The target is an XRE family transcriptional regulator from Bacteroidales.

Target sequence: MKSKIRLYVIDNIKKRRLDNEWSQRYLGDCLNVSQGFIQKIENPKSDKSYNIDHLNELAKIFKCSIKDFFPDIPL

Starting antibody Fv, with heavy (HC) and light (LC) chains each numbered sequentially: VH: QVQLQESGAGLVKPSETLSLTCGVAGGSISGHTWSWIRQPPGKGLEWIGEITHIGRANYNPSLKSRVTISVDTSKSQFSLKLSSVTAADTAVYYCARLGPDDVTDESKEYWGQGTLVTVSS VL: DIQMTQSPSILSASVGDRVTITCRASQSIEKSLAWYQQKPGKAPTLVIYDATKLQSGVPSRFSGTESGTEFTLTISSLQPDDFATYYCQQYFDHFLTFGQGTKLEIK

In silico complex, binder last:
Amino acid sequence: MKSKIRLYVIDNIKKRRLDNEWSQRYLGDCLNVSQGFIQKIENPKSDKSYNIDHLNELAKIFKCSIKDFFPDIPL
Amino acid sequence: QVQLQESGAGLVKPSETLSLTCGVAGGSISGHTWSWIRQPPGKGLEWIGEITHIGRANYNPSLKSRVTISVDTSKSQFSLKLSSVTAADTAVYYCARLGPDDVTDESKEYWGQGTLVTVSS
Amino acid sequence: DIQMTQSPSILSASVGDRVTITCRASQSIEKSLAWYQQKPGKAPTLVIYDATKLQSGVPSRFSGTESGTEFTLTISSLQPDDFATYYCQQYFDHFLTFGQGTKLEIK
């Protein structure tokens, strides 16, 4: 089960992926992980989430700040 | 509508390099993963590898030592080189944008028509 | 490597039959499985993705199921256009793998 903060970050990244019309496989290839890895992370029933190094690379991929993935206040 | 077309020599001598290009029309090469798949006559499909527009590639481990896939975004093309070919590499070669994913209705999978490459003396 | 074992290799059937093709993954692939249809001389076309979801434009007589590492493609009432070769394909890991194919022939 994922915590509220992990779900927030994952949903933010998923929205950005979908807004770009990118598949899970494309994002996985950009991040050098499998499509299954992205699928598990985006599945709310899985306990997988992005680590800090992933988020750093995702910020480069989406051309945004790492902070943009997080809420303004703790959850 | 995206259209893919394979091109290259249809006959390659043993020990030489098989070289194919896939032209991408009607869409952006950026933001997608581009694949090569082959099928020996009368046999099943074999995934060769894939590449993104930033040049990151994944290869079938059984072919990895002989395969290079590259992309030229300025020409909207991606390519396949397979070195040291033998008769076992005779196949129809397809380029594709494989699409099974959760993207919108308009995100579709696309395949080229395929091109037969024969490895023969 | 994730191996996909497809059965049967050849299936003979008549128009109107209900047919089922099975594919087993050597390890968990979640729902990251596709079914392709291929007619002679043509590129494969996607039929089912995400194990159970029907691709746009594919007739509703096609359906997919998933149970653990076993996946099925079912055609509820076989039509003449359905005689083709069918492949399952996993897209869970870095390396894509196809099943060996099932040739669906007219009886």
């Amino acid at each position: 089960m994922k915590s509220k903060i992990r779900l927030y970050v994952i949903d933010n990244i998923k929205k950005r992926r979908l807004d770009n019309e990118w598949s899970q496989r494309y994002l996985g290839d950009c991040l050098n992980v499998s499509q299954g890895f992205i699928q598990k992370i985006e599945n709310p029933k899985s306990d997988k989430s992005y680590n800090i190094d992933h988020l750093n690379e995702l910020a480069k991929i989406f051309k945004c700040s790492i902070k943009d993935f997080f809420p303004d206040i703790p959850l | 509508q995206v259209q893919l077309q394979e091109s290259g020599a249809g006959l390659v001598k043993p020990s030489e390099t098989l070289s194919l290009t896939c032209g991408v029309a009607g869409g952006s090469i950026s933001g997608h993963t581009w694949s090569w798949i082959r099928q020996p006559p009368g046999k099943g499909l074999e995934w060769i590898g894939e590449i993104t527009h930033i040049g990151r590639a994944n290869y079938n481990p059984s072919l990895k030592s002989r395969v290079t896939i590259s992309v030229d975004t300025s020409k909207s093309q991606f390519s396949l080189k397979l070195s040291s070919v033998t008769a076992a590499d005779t196949a129809v070669y397809y380029c594709a944008r494989l699409g099974p994913d959760d993207v919108t209705d308009e995100s579709k999978e696309y395949w080229g028509q395929g091109t037969l490459v024969t490895v023969s003396s | 490597d994730i191996q996909m074992t497809q059965s049967p290799s050849i299936l003979s059937a008549s128009v109107g039959d209900r047919v089922t093709i099975t594919c087993r993954a050597s390890q968990s692939i979640e729902k990251s499985l596709a079914w392709y249809q291929q007619k002679p001389g043509k590129a494969p076309t996607l039929v089912i993705y995400d194990a159970t979801k029907l691709q746009s434009g594919v007739p509703s007589r096609f359906s997919g199921t998933e149970s653990g590492t076993e996946f099925t493609l079912t055609i509820s009432s076989l039509q003449p256009d359905d005689f083709a070769t069918y492949y399952c394909q996993q897209y869970f890991d870095h390396f894509l793998t196809f099943g060996q194919g099932t040739k669906l022939e007219i009886k």

All structures and binding effects here are computed rather than measured, and they may be mistaken.

## Design 1: LC Phe92

The first change puts tyrosine in place of LC Phe92 in the starting design, which is the initial parent. This CDR-L3 phenylalanine rests against the target's Gly36 and Lys40, while its backbone hydrogen-bonds to Ser34 and Gly36. The change seems inconsequential for predicted binding, and the parent stays.

Tyrosine keeps the Gly36 contacts but loses those with Ser34 and Lys40, which suggests that the lost ones contribute little here.

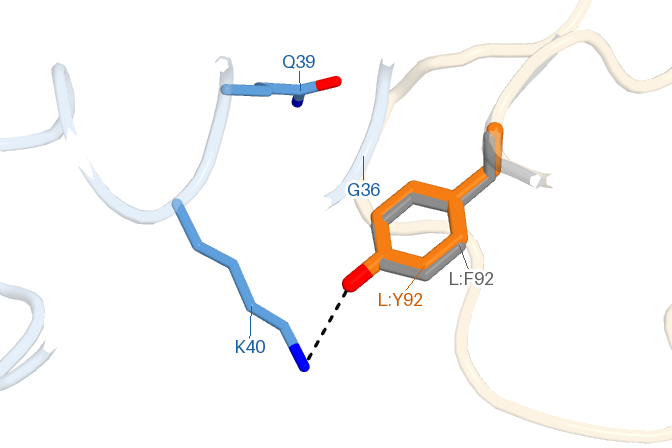
Tyrosine (orange) in place of LC Phe92 (gray), with the target's Gly36, Gln39 and Lys40 in blue. The close-ups each come from a single predicted structure, whose polar contacts are dashed; the text follows the consensus of the predictions, so the two can differ.

## Design 2: LC Asp93

Histidine goes in place of LC Asp93, whose backbone hydrogen-bonds to the target's Arg25. Under this change, modelled binding is essentially unaffected, so aspartate remains.

Histidine makes the same bond. A main-chain contact can survive very different side chains, provided the loop holds its shape.

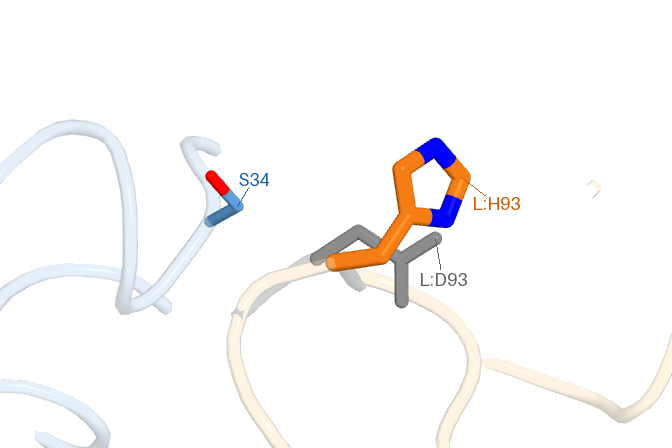
Histidine in place of LC Asp93, near the target's Ser34.

## Design 3: LC Phe95

Further along CDR-L3, glutamate stands in place of LC Phe95, which only grazes the target's Arg25. With this change applied, binding is predicted to be maintained, and the parent is kept.

The glutamate finds no lasting partner on the target. Little contact is lost and no salt bridge forms, which probably accounts for the indifference.

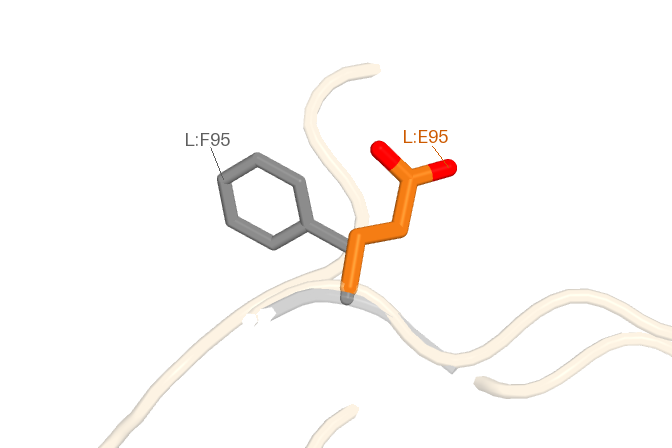
Glutamate in place of LC Phe95, with no target residue near enough to show.

## Design 4: LC Ser32

In CDR-L1, asparagine goes in place of LC Ser32, a hydrogen-bond partner of the target's Gln39. Binding is expected to stay level with the parent, which keeps its serine.

Asparagine also bonds to Gln39, so its amide appears to do the hydroxyl's job without adding anything.

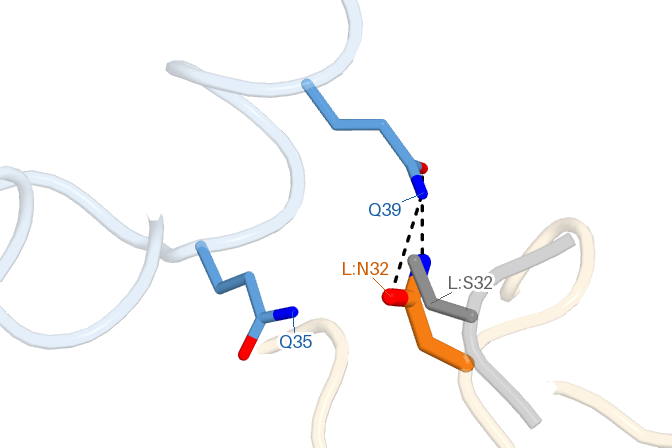
Asparagine in place of LC Ser32, beside the target's Gln35 and Gln39.

## Design 5: HC His53

This design has aspartate in place of HC His53, a CDR-H2 residue that lies against the target's Tyr26 and hydrogen-bonds to it. The change appears favorable to predicted binding, and the design becomes the parent.

Aspartate preserves both kinds of contact with Tyr26, and neighboring HC Ile54 now settles against the target's Cys30. A carboxylate is a good acceptor for a tyrosine hydroxyl, so the gain may come from a better hydrogen bond, the added packing next door, or both.

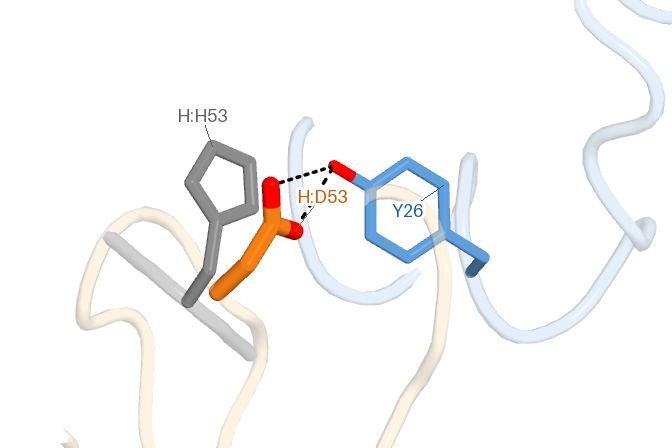
Aspartate in place of HC His53, beside the target's Tyr26.

## Design 6: HC Asn58

Tyrosine goes in place of HC Asn58, which hydrogen-bonds from CDR-H2 to the target's Asp29. Under this change, computed binding is about the same, and asparagine stays.

The tyrosine leans on Asp29 and bonds to its backbone and to the target's Asn32. HC Arg56 shifts from the target's Cys30 toward those same residues. HC Asp101 gains a bond to the backbone of target Gln24, while HC Val103 leaves target Glu21. These gains and losses seem to cancel.

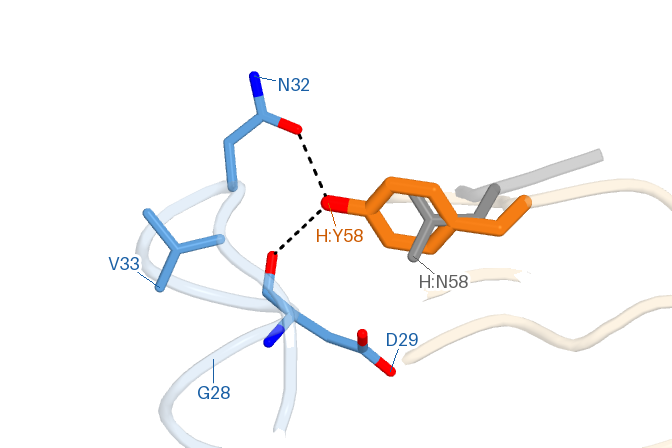
Tyrosine in place of HC Asn58, with the target's Gly28, Asp29, Asn32 and Val33.

## Design 7: HC Asp53

Next comes glycine in place of HC Asp53, which touches and hydrogen-bonds to the target's Tyr26. With this change applied, predicted binding is reduced, so the parent keeps aspartate.

Glycine makes no stable contact, and HC Ile54 no longer meets the target's Cys30. New contacts from HC Asp101 to the target's Ser23 and Gln24 apparently do not compensate. Position 53 likely needs a side chain to hold Tyr26, and glycine may also loosen the loop.

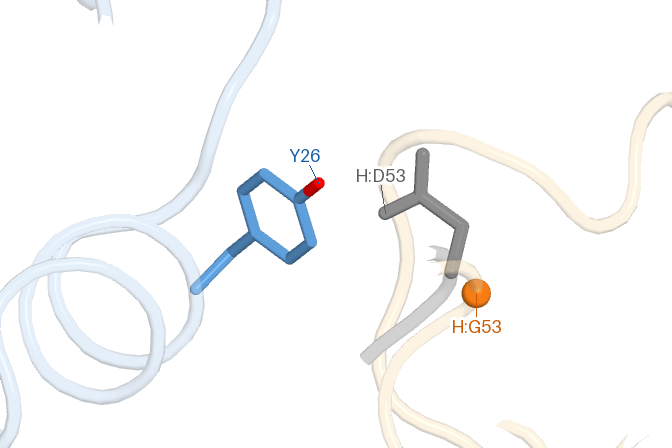
Glycine in place of HC Asp53, near the target's Tyr26.

## Design 8: LC Leu96

Glutamate goes in place of LC Leu96, a CDR-L3 residue resting against the target's Arg25. Binding is expected to decrease relative to the parent, and leucine is retained.

The glutamate forms a salt bridge with Arg25, and HC Thr33 now touches that arginine too. However, the backbones of LC Tyr91, Asp93 and His94 lose their hydrogen bonds to it. The new charge may draw Arg25 out of a well-fitted position without repaying the cost of stripping water from a carboxylate.

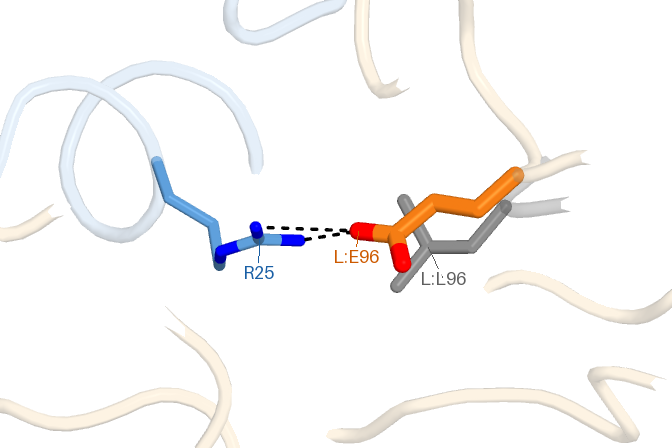
Glutamate in place of LC Leu96, beside the target's Arg25.

## Design 9: LC Ser32

Here threonine stands in place of LC Ser32, which hydrogen-bonds to the target's Gln39. The change seems to matter little for modelled binding and is not carried forward.

Threonine only brushes Gln39. Since serine, asparagine and threonine fare alike with or without the bond, it is probably a minor contributor.

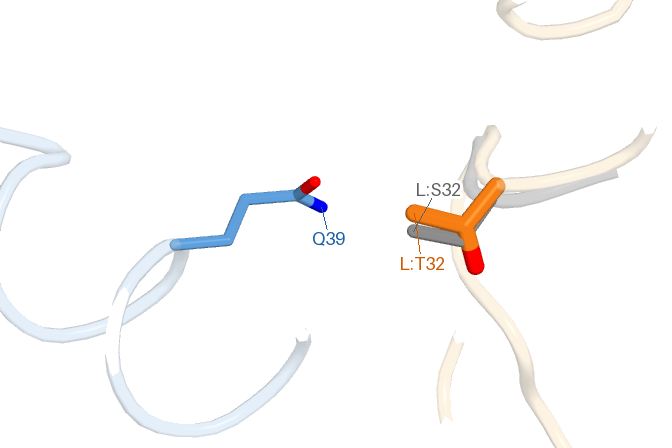
Threonine in place of LC Ser32, near the target's Gln39.

## Design 10: HC Gly31

In CDR-H1, glutamate goes in place of HC Gly31, which scarcely reaches the target's Trp22 and Tyr26. Under this change, predicted binding is much the same, and glycine remains.

Glutamate lies against both aromatic residues and hydrogen-bonds to Trp22, while HC Asp101 gains a bond to the backbone of target Gln24. The added contacts bring no evident benefit, perhaps because immobilizing a long, charged side chain has its own cost.

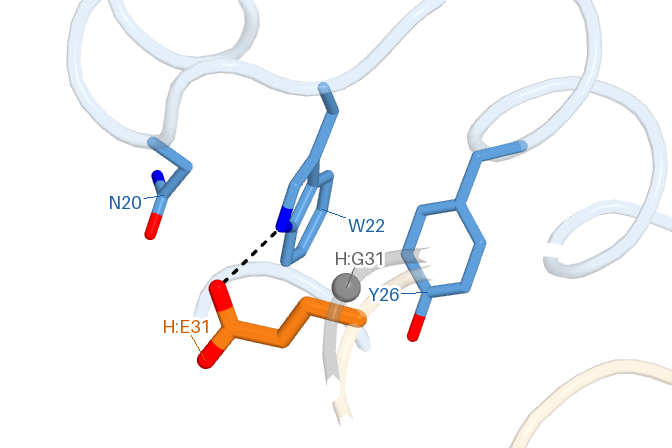
Glutamate in place of HC Gly31, with the target's Asn20, Trp22 and Tyr26.

## Design 11: HC Glu50

Arginine in place of HC Glu50 reverses a charge in CDR-H2. The glutamate forms a salt bridge with the target's Arg25 but sits near the like-charged Asp29. With the reversal applied, computed binding is maintained, and the parent stands.

Arginine touches both residues, pairing with Asp29 and facing like charge at Arg25. Arg25 loses its backbone bonds with LC Tyr91, Asp93 and His94, but gains a backbone bond with HC Leu98 and contact with HC Thr33. LC Glu30 also forms a salt bridge with target Lys40. Either charge at position 50 meets both attraction and repulsion, and the other shifts plausibly balance.

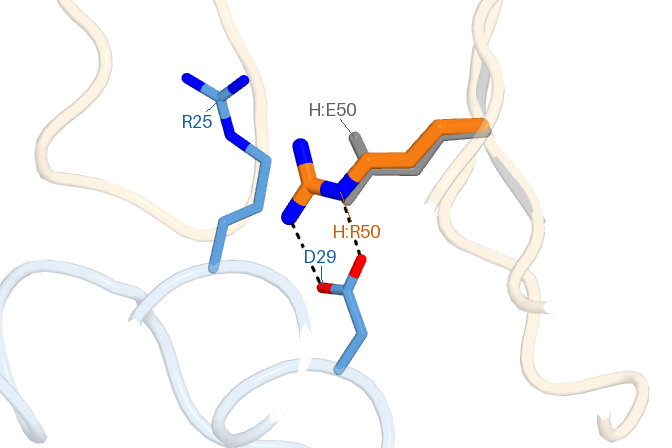
Arginine in place of HC Glu50, with the target's Arg25 and Asp29.

## Design 12: LC Leu96

Serine goes in place of LC Leu96, which lies against the target's Arg25. Binding is expected to remain level with the parent, so leucine stays.

Serine hardly reaches Arg25, and HC Asp102 loses contact with target Gln24. Unlike glutamate, serine leaves the arginine's bonds to the CDR-L3 backbone intact. Leaving Arg25 undisturbed may matter more at this position than packing against it.

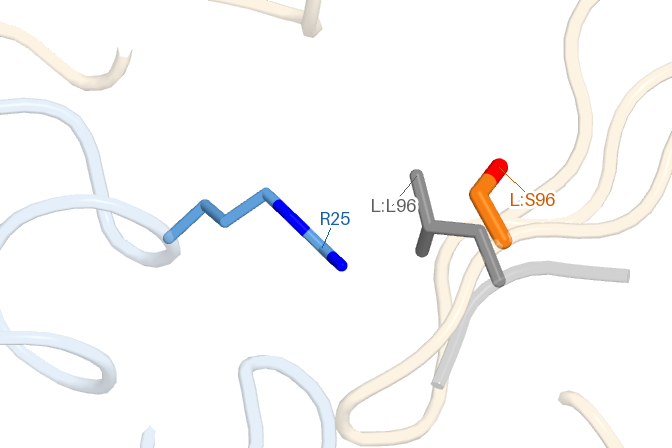
Serine in place of LC Leu96, near the target's Arg25.

## Design 13: HC Thr33

This design has tyrosine in place of HC Thr33, a CDR-H1 residue that hydrogen-bonds to the target's Asp29. The change appears strongly unfavorable to predicted binding and is dropped.

The complex cannot be modelled reliably, so there are no new contacts to interpret. One possibility is that the ring is too large for the space beside the target's Arg25, Tyr26 and Asp29.

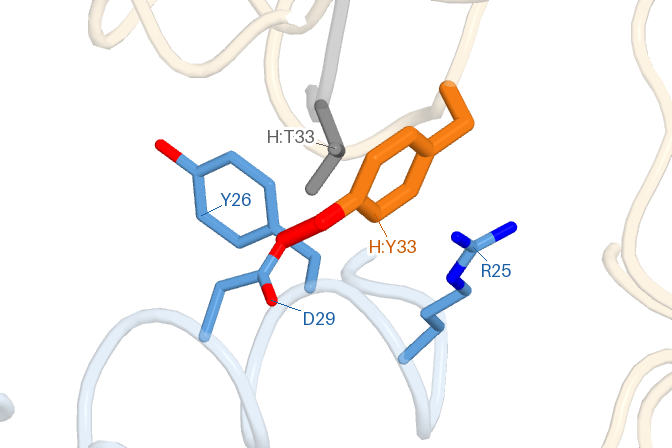
Tyrosine in place of HC Thr33, with the target's Arg25, Tyr26 and Asp29.

## Design 14: LC His94

Tyrosine goes in place of LC His94. This CDR-L3 histidine lies along the target's loop of Asn32, Val33 and Ser34, and its backbone bonds to Arg25. Under this change, modelled binding is about the same, and the parent is kept.

Tyrosine reproduces those contacts, though HC Asn58 loses its bond to target Asp29. One ring seems to serve as well as the other.

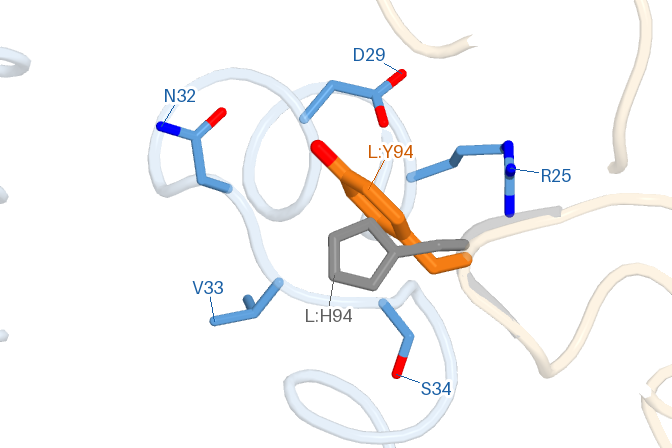
Tyrosine in place of LC His94, with the target's Arg25, Asp29, Asn32, Val33 and Ser34.

## Design 15: LC His94

Now glutamine stands in place of LC His94, with its backbone bond to the target's Arg25 and its packing along Asn32 to Ser34. With this change applied, predicted binding is enhanced, and the design becomes the parent.

Glutamine still rests on Val33 and Ser34 and now hydrogen-bonds to Asn32, although the backbone bond to Arg25 is not seen in this model. Its flexible amide probably reaches a polar partner that both rings merely touch.

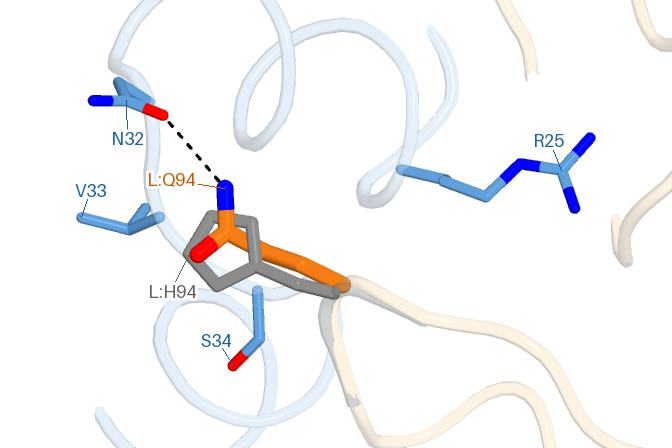
Glutamine in place of LC His94, with the target's Arg25, Asn32, Val33 and Ser34.

## Design 16: HC Thr33

Valine goes in place of HC Thr33, the hydrogen-bond partner of the target's Asp29. Binding is expected to increase relative to the parent, and this design takes over that role.

Valine gives up the bond and nestles against the target's Arg25 and Tyr26. It is nearly threonine's shape, with a methyl where the hydroxyl was. Together with the tyrosine result, this suggests a tight site on the target's helix that prefers a small nonpolar side chain.

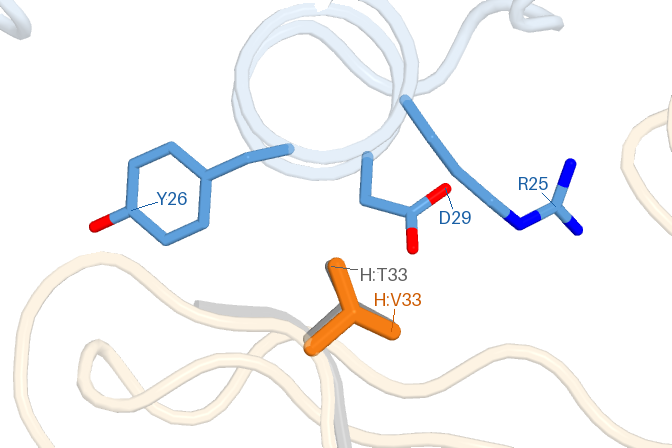
Valine in place of HC Thr33, with the target's Arg25, Tyr26 and Asp29.

## Design 17: LC Leu96

Tyrosine goes in place of LC Leu96, which rests against the target's Arg25. The change seems unfavorable to predicted binding, and the parent keeps leucine.

Tyrosine touches Arg25 and hydrogen-bonds to it. HC Asp102 also gains a bond to the backbone of target Gln24, and LC Ser32 to target Gln35. These contacts do not explain the decline, though both tyrosine and glutamate bring a polar group right up to Arg25, where it may fit poorly.

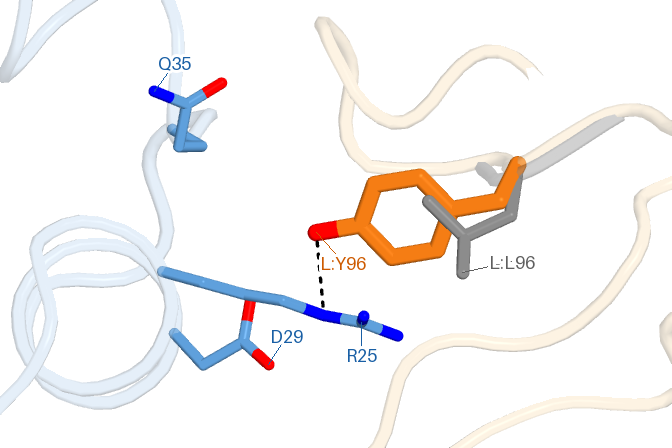
Tyrosine in place of LC Leu96, with the target's Arg25, Asp29 and Gln35.

## What the predictions favor

The best overall is Design 16, with aspartate in place of HC His53, glutamine in place of LC His94 and valine in place of HC Thr33. It is predicted to bind far better than the start, and its interface is modelled with confidence.

Final sequence: VH: QVQLQESGAGLVKPSETLSLTCGVAGGSISGHVWSWIRQPPGKGLEWIGEITDIGRANYNPSLKSRVTISVDTSKSQFSLKLSSVTAADTAVYYCARLGPDDVTDESKEYWGQGTLVTVSS VL: DIQMTQSPSILSASVGDRVTITCRASQSIEKSLAWYQQKPGKAPTLVIYDATKLQSGVPSRFSGTESGTEFTLTISSLQPDDFATYYCQQYFDQFLTFGQGTKLEIK

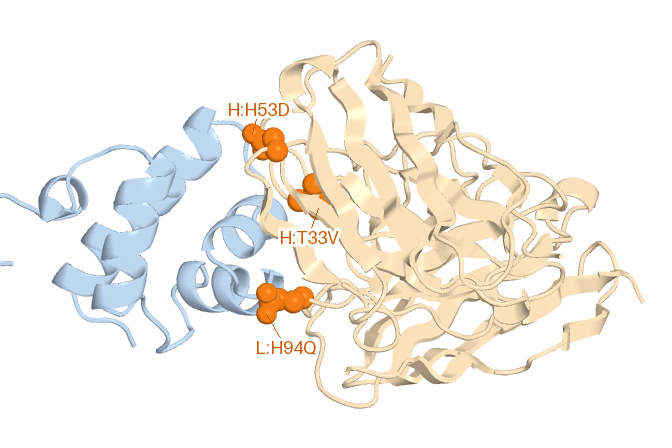
The final complex, with the target pale blue, the binder pale orange and the side chains that differ from the start as orange spheres.

The modelled interface centers on the target's helical Arg25, Tyr26, Asp29 and Cys30 and the loop that follows. Against the helix, the predictions favor a compact nonpolar residue at HC 33 and a short hydrogen-bond acceptor for Tyr26 at HC 53, with HC Ile54 meeting Cys30. Against the loop, they favor a flexible amide at LC 94 that reaches Asn32. The target's Arg25 is held by HC Glu50 and the CDR-L3 backbone, with leucine or serine tolerated at LC 96. HC Asp101, Asp102 and Val103 also contact the target, but their preferences are untested.

The changes tried at HC 31, 50 and 58 and at LC 32, 92, 93 and 95 leave predicted binding about level. The predictions argue against a bulky ring at HC 33 above all, and also against glycine at HC 53 and glutamate or tyrosine at LC 96. An added hydrogen bond or salt bridge is not enough by itself to improve computed binding, so each should be weighed against what it displaces.